Fitting a nanobody to a bacterial carrier domain

The site on this bacterial carrier domain-containing protein poses a problem of mixed chemistry. Its helices and loops place acidic and basic side chains beside small nonpolar patches. A binder has to cover those patches while giving a partner to any polar group it takes away from water.

The target sequence is: MGTEDKRVLELVAKVARKDVAAVSPDLRIAEDLGVKSVGRIELAALLEDELGVEIGNFEMRKPKTVREVIGLVNSKL

The starting nanobody is: QVQLQQSGGGLVQAGGSLRLSCAASGRTGSITLVGWFRQAPGKEREFVGGIDTILDRTTYADSVRGRFTISRDDAKATVYLQMNSLKPEDTAVYYCATSNTGTPTSIDEDNGIWGQGTQVTVSS

In silico complex, binder last:
């Protein structure tokens, strides 16, 4: 378990405009949470600002689920 | 990139116990699912148990439920398989594997990173 998993969930929830309690690792970013191209850019910027990681735009397009976003972020901490 | 190093196997008498270790190195924070699998000679690899580290949820195959327990030490980036009440049919090469896709049971060679395997032999 990564030390920042809860924070990543909170930021995904913020971008998706959902309660963090409704955001589980198995949800799909686009299909379940409605976070598409603009939202993914916003999410990458928030993750970079809040967690001090560097995420390329093409990198943020690859994760399909919240779990995969968490894995991506944790790979950079 | 993550690498998994296994340890803790060996020979034990039926009814005995062993603890297997799966130590991660590299970007270990990226690990979100860990599975334990085993393969006996001439048989297909089978799922033993696993942990979803985000949900903090463990799952076990029916054949080991109540006898095997998965735990972890986040400071050491290590996941353990405690095997109690061992039986000769538990004899196998045990593998740990990790993935960020699916569930612990769905980890395979395409989506997962695998440890090197450790032999567990349970004598009568």
């Amino acid at each position: 378990m990564g030390t920042e998993d809860k924070r990543v969930l909170e930021l995904v929830a913020k971008v998706a405009r959902k309660d963090v309690a409704a955001v589980s690792p198995d949800l799909r970013i686009a299909e379940d949470l409605g976070v598409k191209s603009v939202g993914r850019i916003e999410l990458a910027a928030l993750l970079e600002d809040e967690l001090g990681v560097e995420i390329g735009n093409f990198e943020m397009r690859k994760p399909k689920t919240v779990r995969e976003v968490i894995g991506l972020v944790n790979s950079k901490l | 990139q993550v690498q998994l190093q296994q340890s803790g196997g060996g020979l034990v008498q039926a009814g005995g116990s062993l603890r297997l270790s799966c130590a991660a190195s590299g970007r270990t924070g990226s690990i979100t699912l860990v599975g334990w699998f085993r393969q006996a000679p001439g048989k297909e690899r089978e799922f033993v148990g696993g942990i979803d580290t985000i949900l903090d949820r463990t799952t076990y195959a029916d054949s080991v439920r109540g006898r095997f327990t998965i735990s972890r030490d986040d400071a050491k980036a290590t996941v353990y398989l405690q095997m109690n009440s061992l039986k000769p049919e538990d004899t196998a090469v045990y593998y740990c594997a990790t993935s960020n896709t699916g569930t612990p049971t769905s980890i395979d060679e395409d989506n997962g990173i695998w440890g090197q395997g450790t032999q567990v032999t349970v004598s009568s």

All structures and binding outcomes here come from computation, with nothing measured in the laboratory. Residues are numbered sequentially along each chain, without an antibody numbering scheme.

At the start, the nanobody's CDR1 loop meets the target's N74 and S75 through R27, G29 and S30, and the target's R67 through T32 and L33. In CDR2, D52 forms a salt bridge with that arginine, while I54 and L55 lie against the target's P25. In CDR3, T101 hydrogen-bonds to the target's E68. Each variant is built from and compared with the working design, the best so far. Substitutions always name nanobody residues.

The series begins with G29→S/T32→N/N100→T/T101→S. The G29 backbone hydrogen-bonds to the target's N74, T32 rests on R67, T101 bonds to E68, and N100 only grazes the target. The variant is predicted to weaken binding. It has no reliable modelled pose, so its contacts cannot show which change is responsible, and the starting design stays.

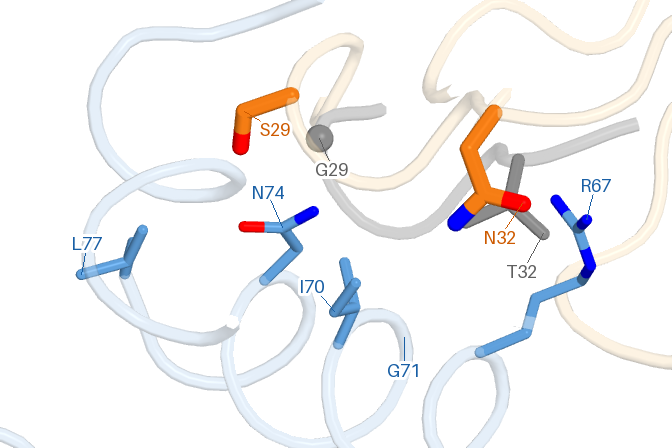
T32→N and G29→S near the target's R67, I70, G71 and N74, with old side chains gray, new ones orange and target residues blue. In every panel, a dashed line is a polar contact in that particular model; the description keeps to bonds found in a majority of the models.

In I54→L/G102→A, the CDR2 isoleucine sits against the target's P25, R67 and I70, and the CDR3 glycine brushes R67. Binding is predicted to weaken, again without a dependable pose. Leucine is as large as isoleucine but branches farther from the backbone, so it may fit this patch less well, though the alanine could also be responsible.

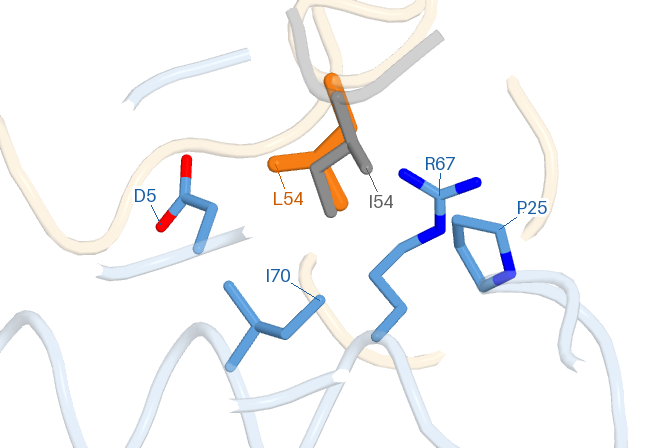
I54→L beside the target's D5, P25, R67 and I70.

G29→S/T32→N/N100→S revisits the CDR1 residues touching the target's N74 and R67, along with the marginal N100. This combination is predicted to weaken binding, and its placement is uncertain. Keeping T101 is therefore not enough, and suspicion falls on the shared CDR1 substitutions or the loss of N100.

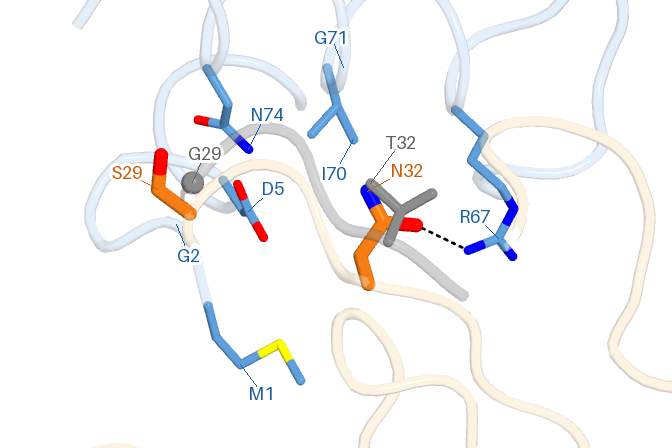
G29→S and T32→N with the target's R67, I70, G71 and N74.

S30→Y/L33→Q changes a CDR1 serine that rests on the target's S75 and a leucine that rests on R67. The pair is predicted to strengthen binding and becomes the working design. Y30 covers the target's G71 as well as S75, and Q33 adds a hydrogen bond to R67. T32 now bonds to R67 through both backbone and side chain, and G29 pairs with the target's G2 backbone, although I54 leaves R67 and T101 loses its bond to E68. Polar partners probably suit the arginine's charged tip, but the tyrosine may contribute too.

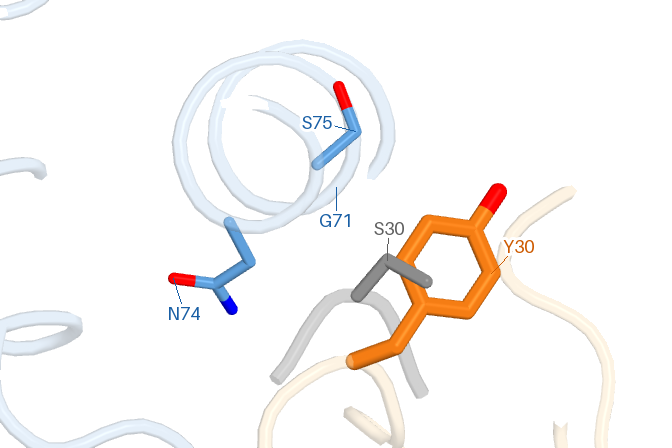
S30→Y beside the target's G71, N74 and S75.

Next comes I31→V/D52→N/L55→V/R57→Y. I31 skims the target's M1 and G2, D52 holds the salt bridge to R67, L55 lies on L9 and P25, and R57 has no lasting contact. The set is predicted to weaken binding greatly and is dropped. No trustworthy pose emerges, but a likely cost is that asparagine lacks the charge needed for the salt bridge.

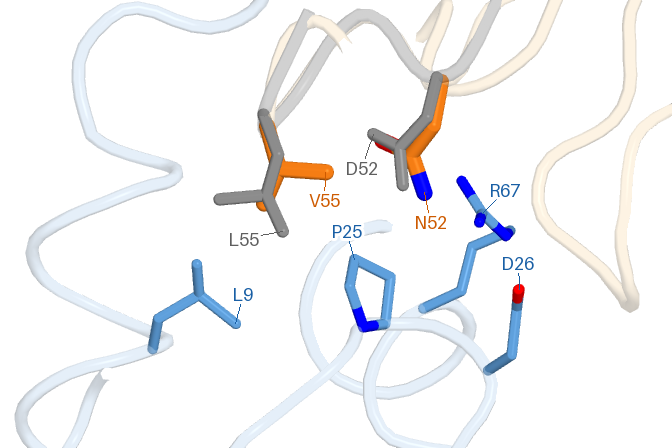
L55→V and D52→N near the target's L9, P25, D26 and R67, with the variant laid onto the earlier design's pose.

Y30→S/T32→S shrinks the tyrosine covering the target's G71 and S75 and the threonine bonded to R67. A large weakening of binding is predicted, with no settled pose. Serine keeps threonine's hydroxyl but lacks its methyl group, which may help pack or orient the residue. The missing ring is another possible cause.

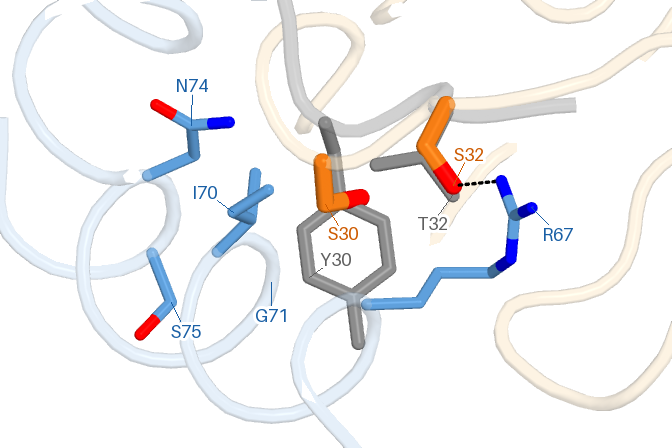
T32→S and Y30→S with the target's R67, I70, G71, N74 and S75.

I31→V/R57→T/N100→Q involves residues at the margins. I31 lightly touches the target's M1 and G2, R57 has no regular partner, and N100 grazes R67, E68 and G71. Together they are predicted to strengthen binding, and all are carried forward. V31 packs against M1 and pairs with its backbone, while T57 stays clear and Q100 stays marginal. Y30 reaches the target's L72 and I54 regains R67, but the hydrogen bonds from R27 to S75, G29 to G2 and Q33 to R67 disappear. The smaller valine may let CDR1 settle against the target's N-terminus.

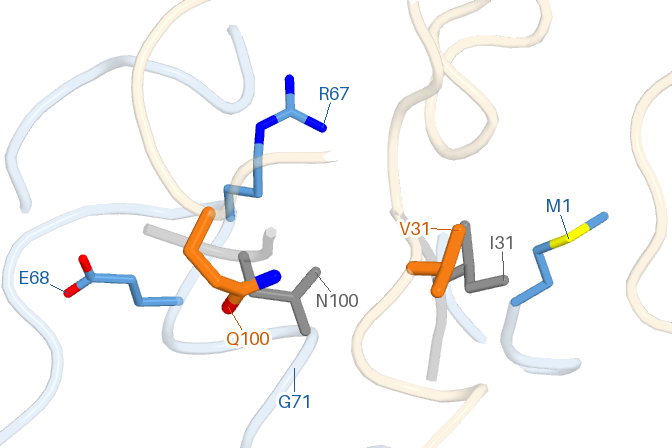
N100→Q and I31→V among the target's M1, R67, E68 and G71.

D52→N/G102→A alters the salt-bridge partner of the target's R67 and a glycine that skims D26 and R67. The variant is predicted to weaken binding sharply, and the complex cannot be placed with confidence. Both substitutions have appeared in weaker variants, so lost charge and a crowded CDR3 remain competing explanations.

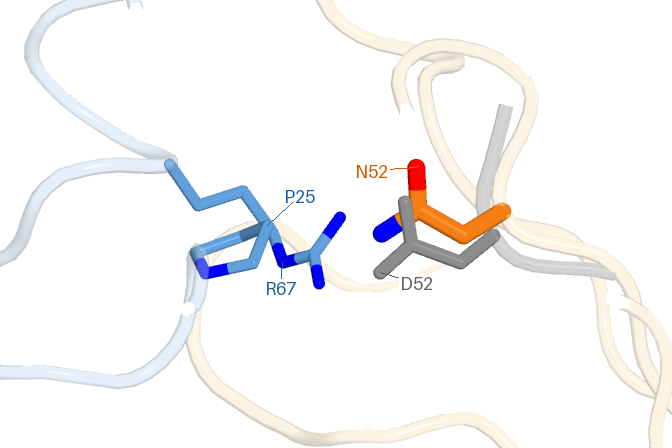
D52→N near the target's P25 and R67, with the variant laid onto the earlier design's pose.

With D56→W/G102→E, the starting points are a CDR2 aspartate just reaching the target's K6 and the same glycine near D26 and R67. Predicted binding is much weaker, and no clear pose results. Tryptophan adds bulk and removes a charge complementary to lysine, while glutamate might be repelled by D26. Either could matter.

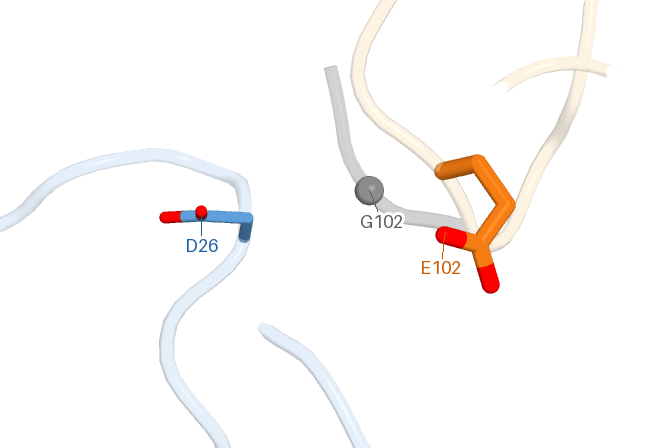
G102→E near the target's D26, with the variant laid onto the earlier design's pose.

L55→V/G102→L shortens the leucine on the target's P25 and enlarges the glycine beside D26 and R67. It is predicted to weaken binding and is set aside. V55 still packs on P25, but L102 finds no steady partner. Y30 loses the target's L72, and D52 comes close to the like-charged D26. Since valine preserves its contact, the loss of glycine's small size or flexibility is the likelier cause.

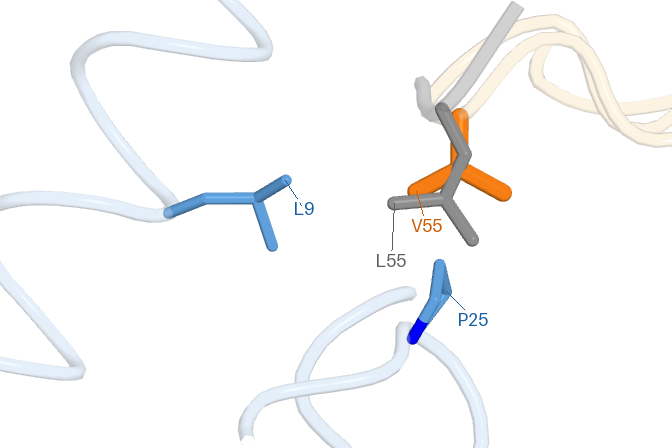
L55→V beside the target's L9 and P25.

Q33→I/I54→L/S99→D touches all three CDRs. Q33 rests on the target's R67, I54 nestles among D5, L9, P25, R67 and I70, and S99 grazes R67. The changes are predicted to weaken binding substantially and yield no credible pose. An added acid near the arginine does not rescue this combination, which may suffer from losing glutamine's polarity or isoleucine's shape at position 54.

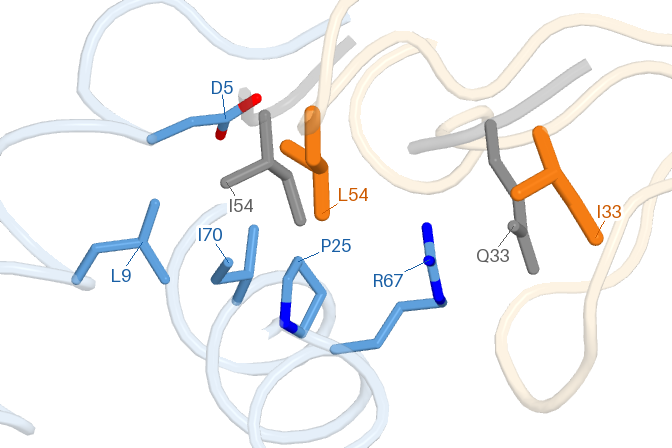
I54→L and Q33→I with the target's D5, L9, P25, R67 and I70.

Y30→F/D52→L removes the hydroxyl from the ring lying on the target's G71, L72 and S75, and replaces the aspartate paired with R67. Binding is predicted to weaken markedly, with the pose unresolved. Phenylalanine keeps the ring, whereas leucine cannot balance arginine's charge, making position 52 the stronger suspect.

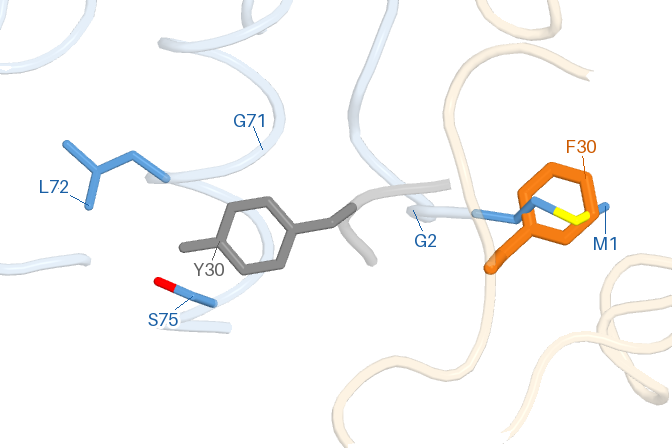
Y30→F near the target's G71, L72 and S75, with the variant laid onto the earlier design's pose.

D56→N/S99→R/G102→D rearranges charge at the rim, where D56 brushes the target's K6, S99 brushes R67, and G102 brushes D26 and R67. The variant is predicted to weaken binding by a wide margin. The nanobody shifts, and D102 forms a salt bridge with the target's K64 while sitting near the like-charged E68. N56 and R99 make no lasting contact. CDR1 loses its backbone bonds from T28 and V31 to the target's M1 and from G29 to N74, which probably outweighs the new ion pair.

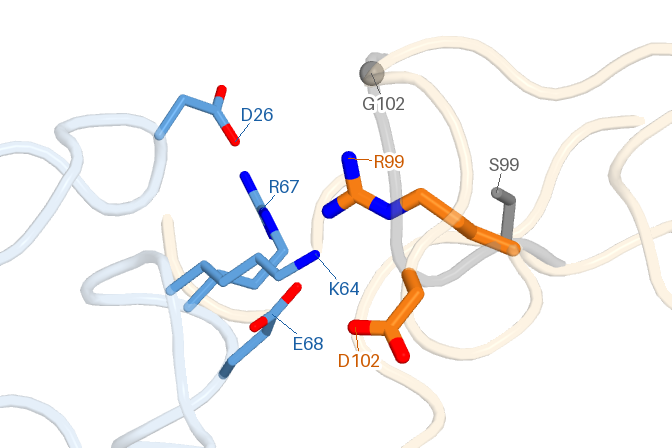
G102→D and S99→R with the target's D26, K64, R67 and E68, with the old binder laid onto the new pose.

In G29→L/Y30→S/L55→V/T105→S, G29 bonds through its backbone to the target's N74, Y30 covers G71, L72 and S75, L55 rests on P25, and T105 in CDR3 has no steady contact. The combination is predicted to strengthen binding and takes over as the working design. L29 keeps the backbone bond and packs on the target's G2, N74 and L77, perhaps making up for S30, which has no regular partner. V55 stays on P25 and S105 stays clear. The G102 backbone gains a bond to R67, while V31 loses its bond to M1 and T32 its packing on R67. The tyrosine is dispensable here, which hints that T32→S was the costly part of the earlier double-serine variant.

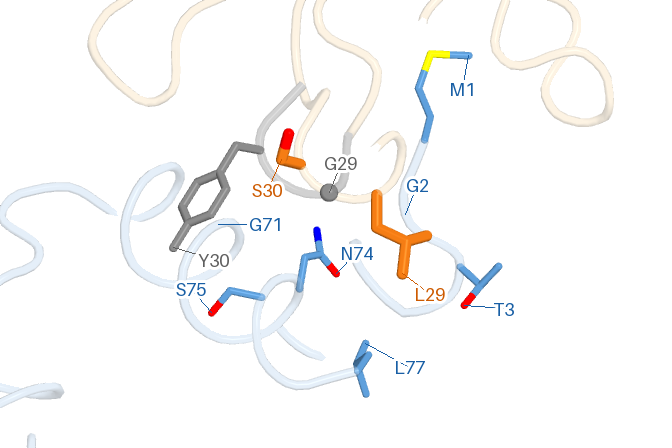
G29→L and Y30→S with the target's G2, G71, N74, S75 and L77.

D52→E/I54→F/G102→E enlarges the residues it changes. D52 rests on the target's P25 and pairs with R67, I54 contacts D5, P25 and I70, and the G102 backbone bonds to R67. Far weaker binding is predicted, and no convincing pose is found. Position 52 keeps its charge, so its reach may matter as well, or the other substitutions may crowd the site.

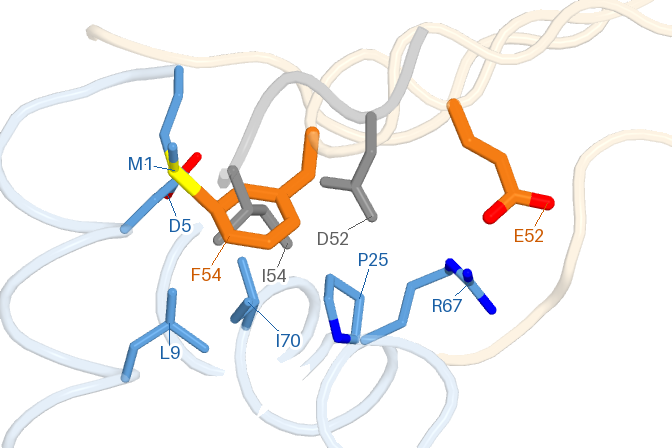
I54→F and D52→E among the target's D5, L9, P25, R67 and I70.

L29→S/P104→V replaces the leucine that packs on the target's G2, N74 and L77, and a CDR3 proline with no steady contact. The pair is predicted to strengthen binding and is kept. S29 retains the backbone bond and packing with N74, while V104 stays clear of the target. V31 regains its bond to M1 and T32 its packing on R67, though G102's bond to R67 and a salt bridge from D56 to the target's K6 are lost. A smaller residue 29 may let CDR1 seat better, or removing proline may relax CDR3. Serine's acceptance here also points toward T32→N in the early variants that combined them.

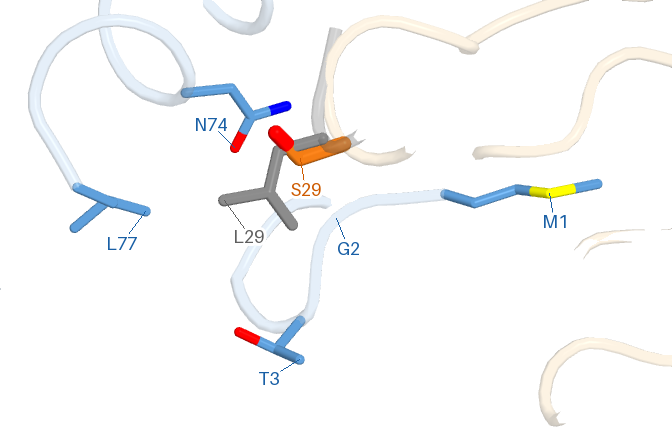
L29→S beside the target's M1, G2, T3, N74 and L77.

This variant is the best overall, with a confidently modelled interface and predicted binding far stronger than at the start. It carries G29→S/I31→V/L33→Q/L55→V/R57→T/N100→Q/P104→V/T105→S.

Its sequence is: QVQLQQSGGGLVQAGGSLRLSCAASGRTSSVTQVGWFRQAPGKEREFVGGIDTIVDTTTYADSVRGRFTISRDDAKATVYLQMNSLKPEDTAVYYCATSQTGTVSSIDEDNGIWGQGTQVTVSS

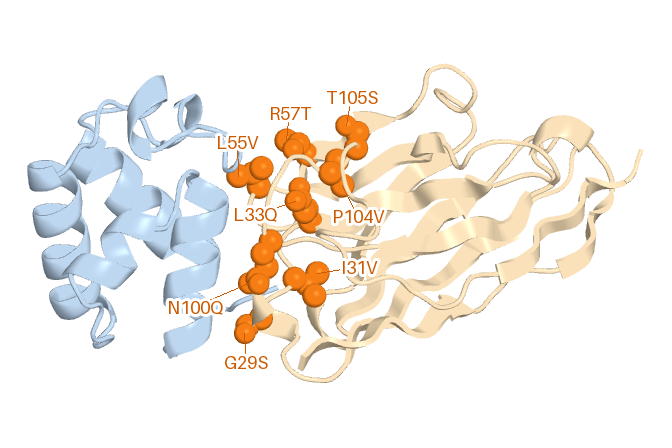
The final complex, with the target pale blue, the nanobody pale orange and side chains that differ from the start as orange spheres.

The predictions favor a binder that surrounds the target's R67 with polar partners: a short acid at position 52, threonine at 32 and glutamine at 33. The aspartate remains even with the target's D26 close by. They also favor compact, branched nonpolar residues on the target's P25 patch, with isoleucine at 54 reaching I70 and valine sufficing at 55. CDR1 does best with backbone bonds from position 29 to the target's N74 and from 31 to M1, which serine and valine support.

The changes to avoid are replacing D52, T32 or I54, even with close relatives, and putting a side chain on G102. Every variant that does so is predicted to bind more weakly. Since all the substitutions were tested in groups, these preferences are inferences from recurring patterns.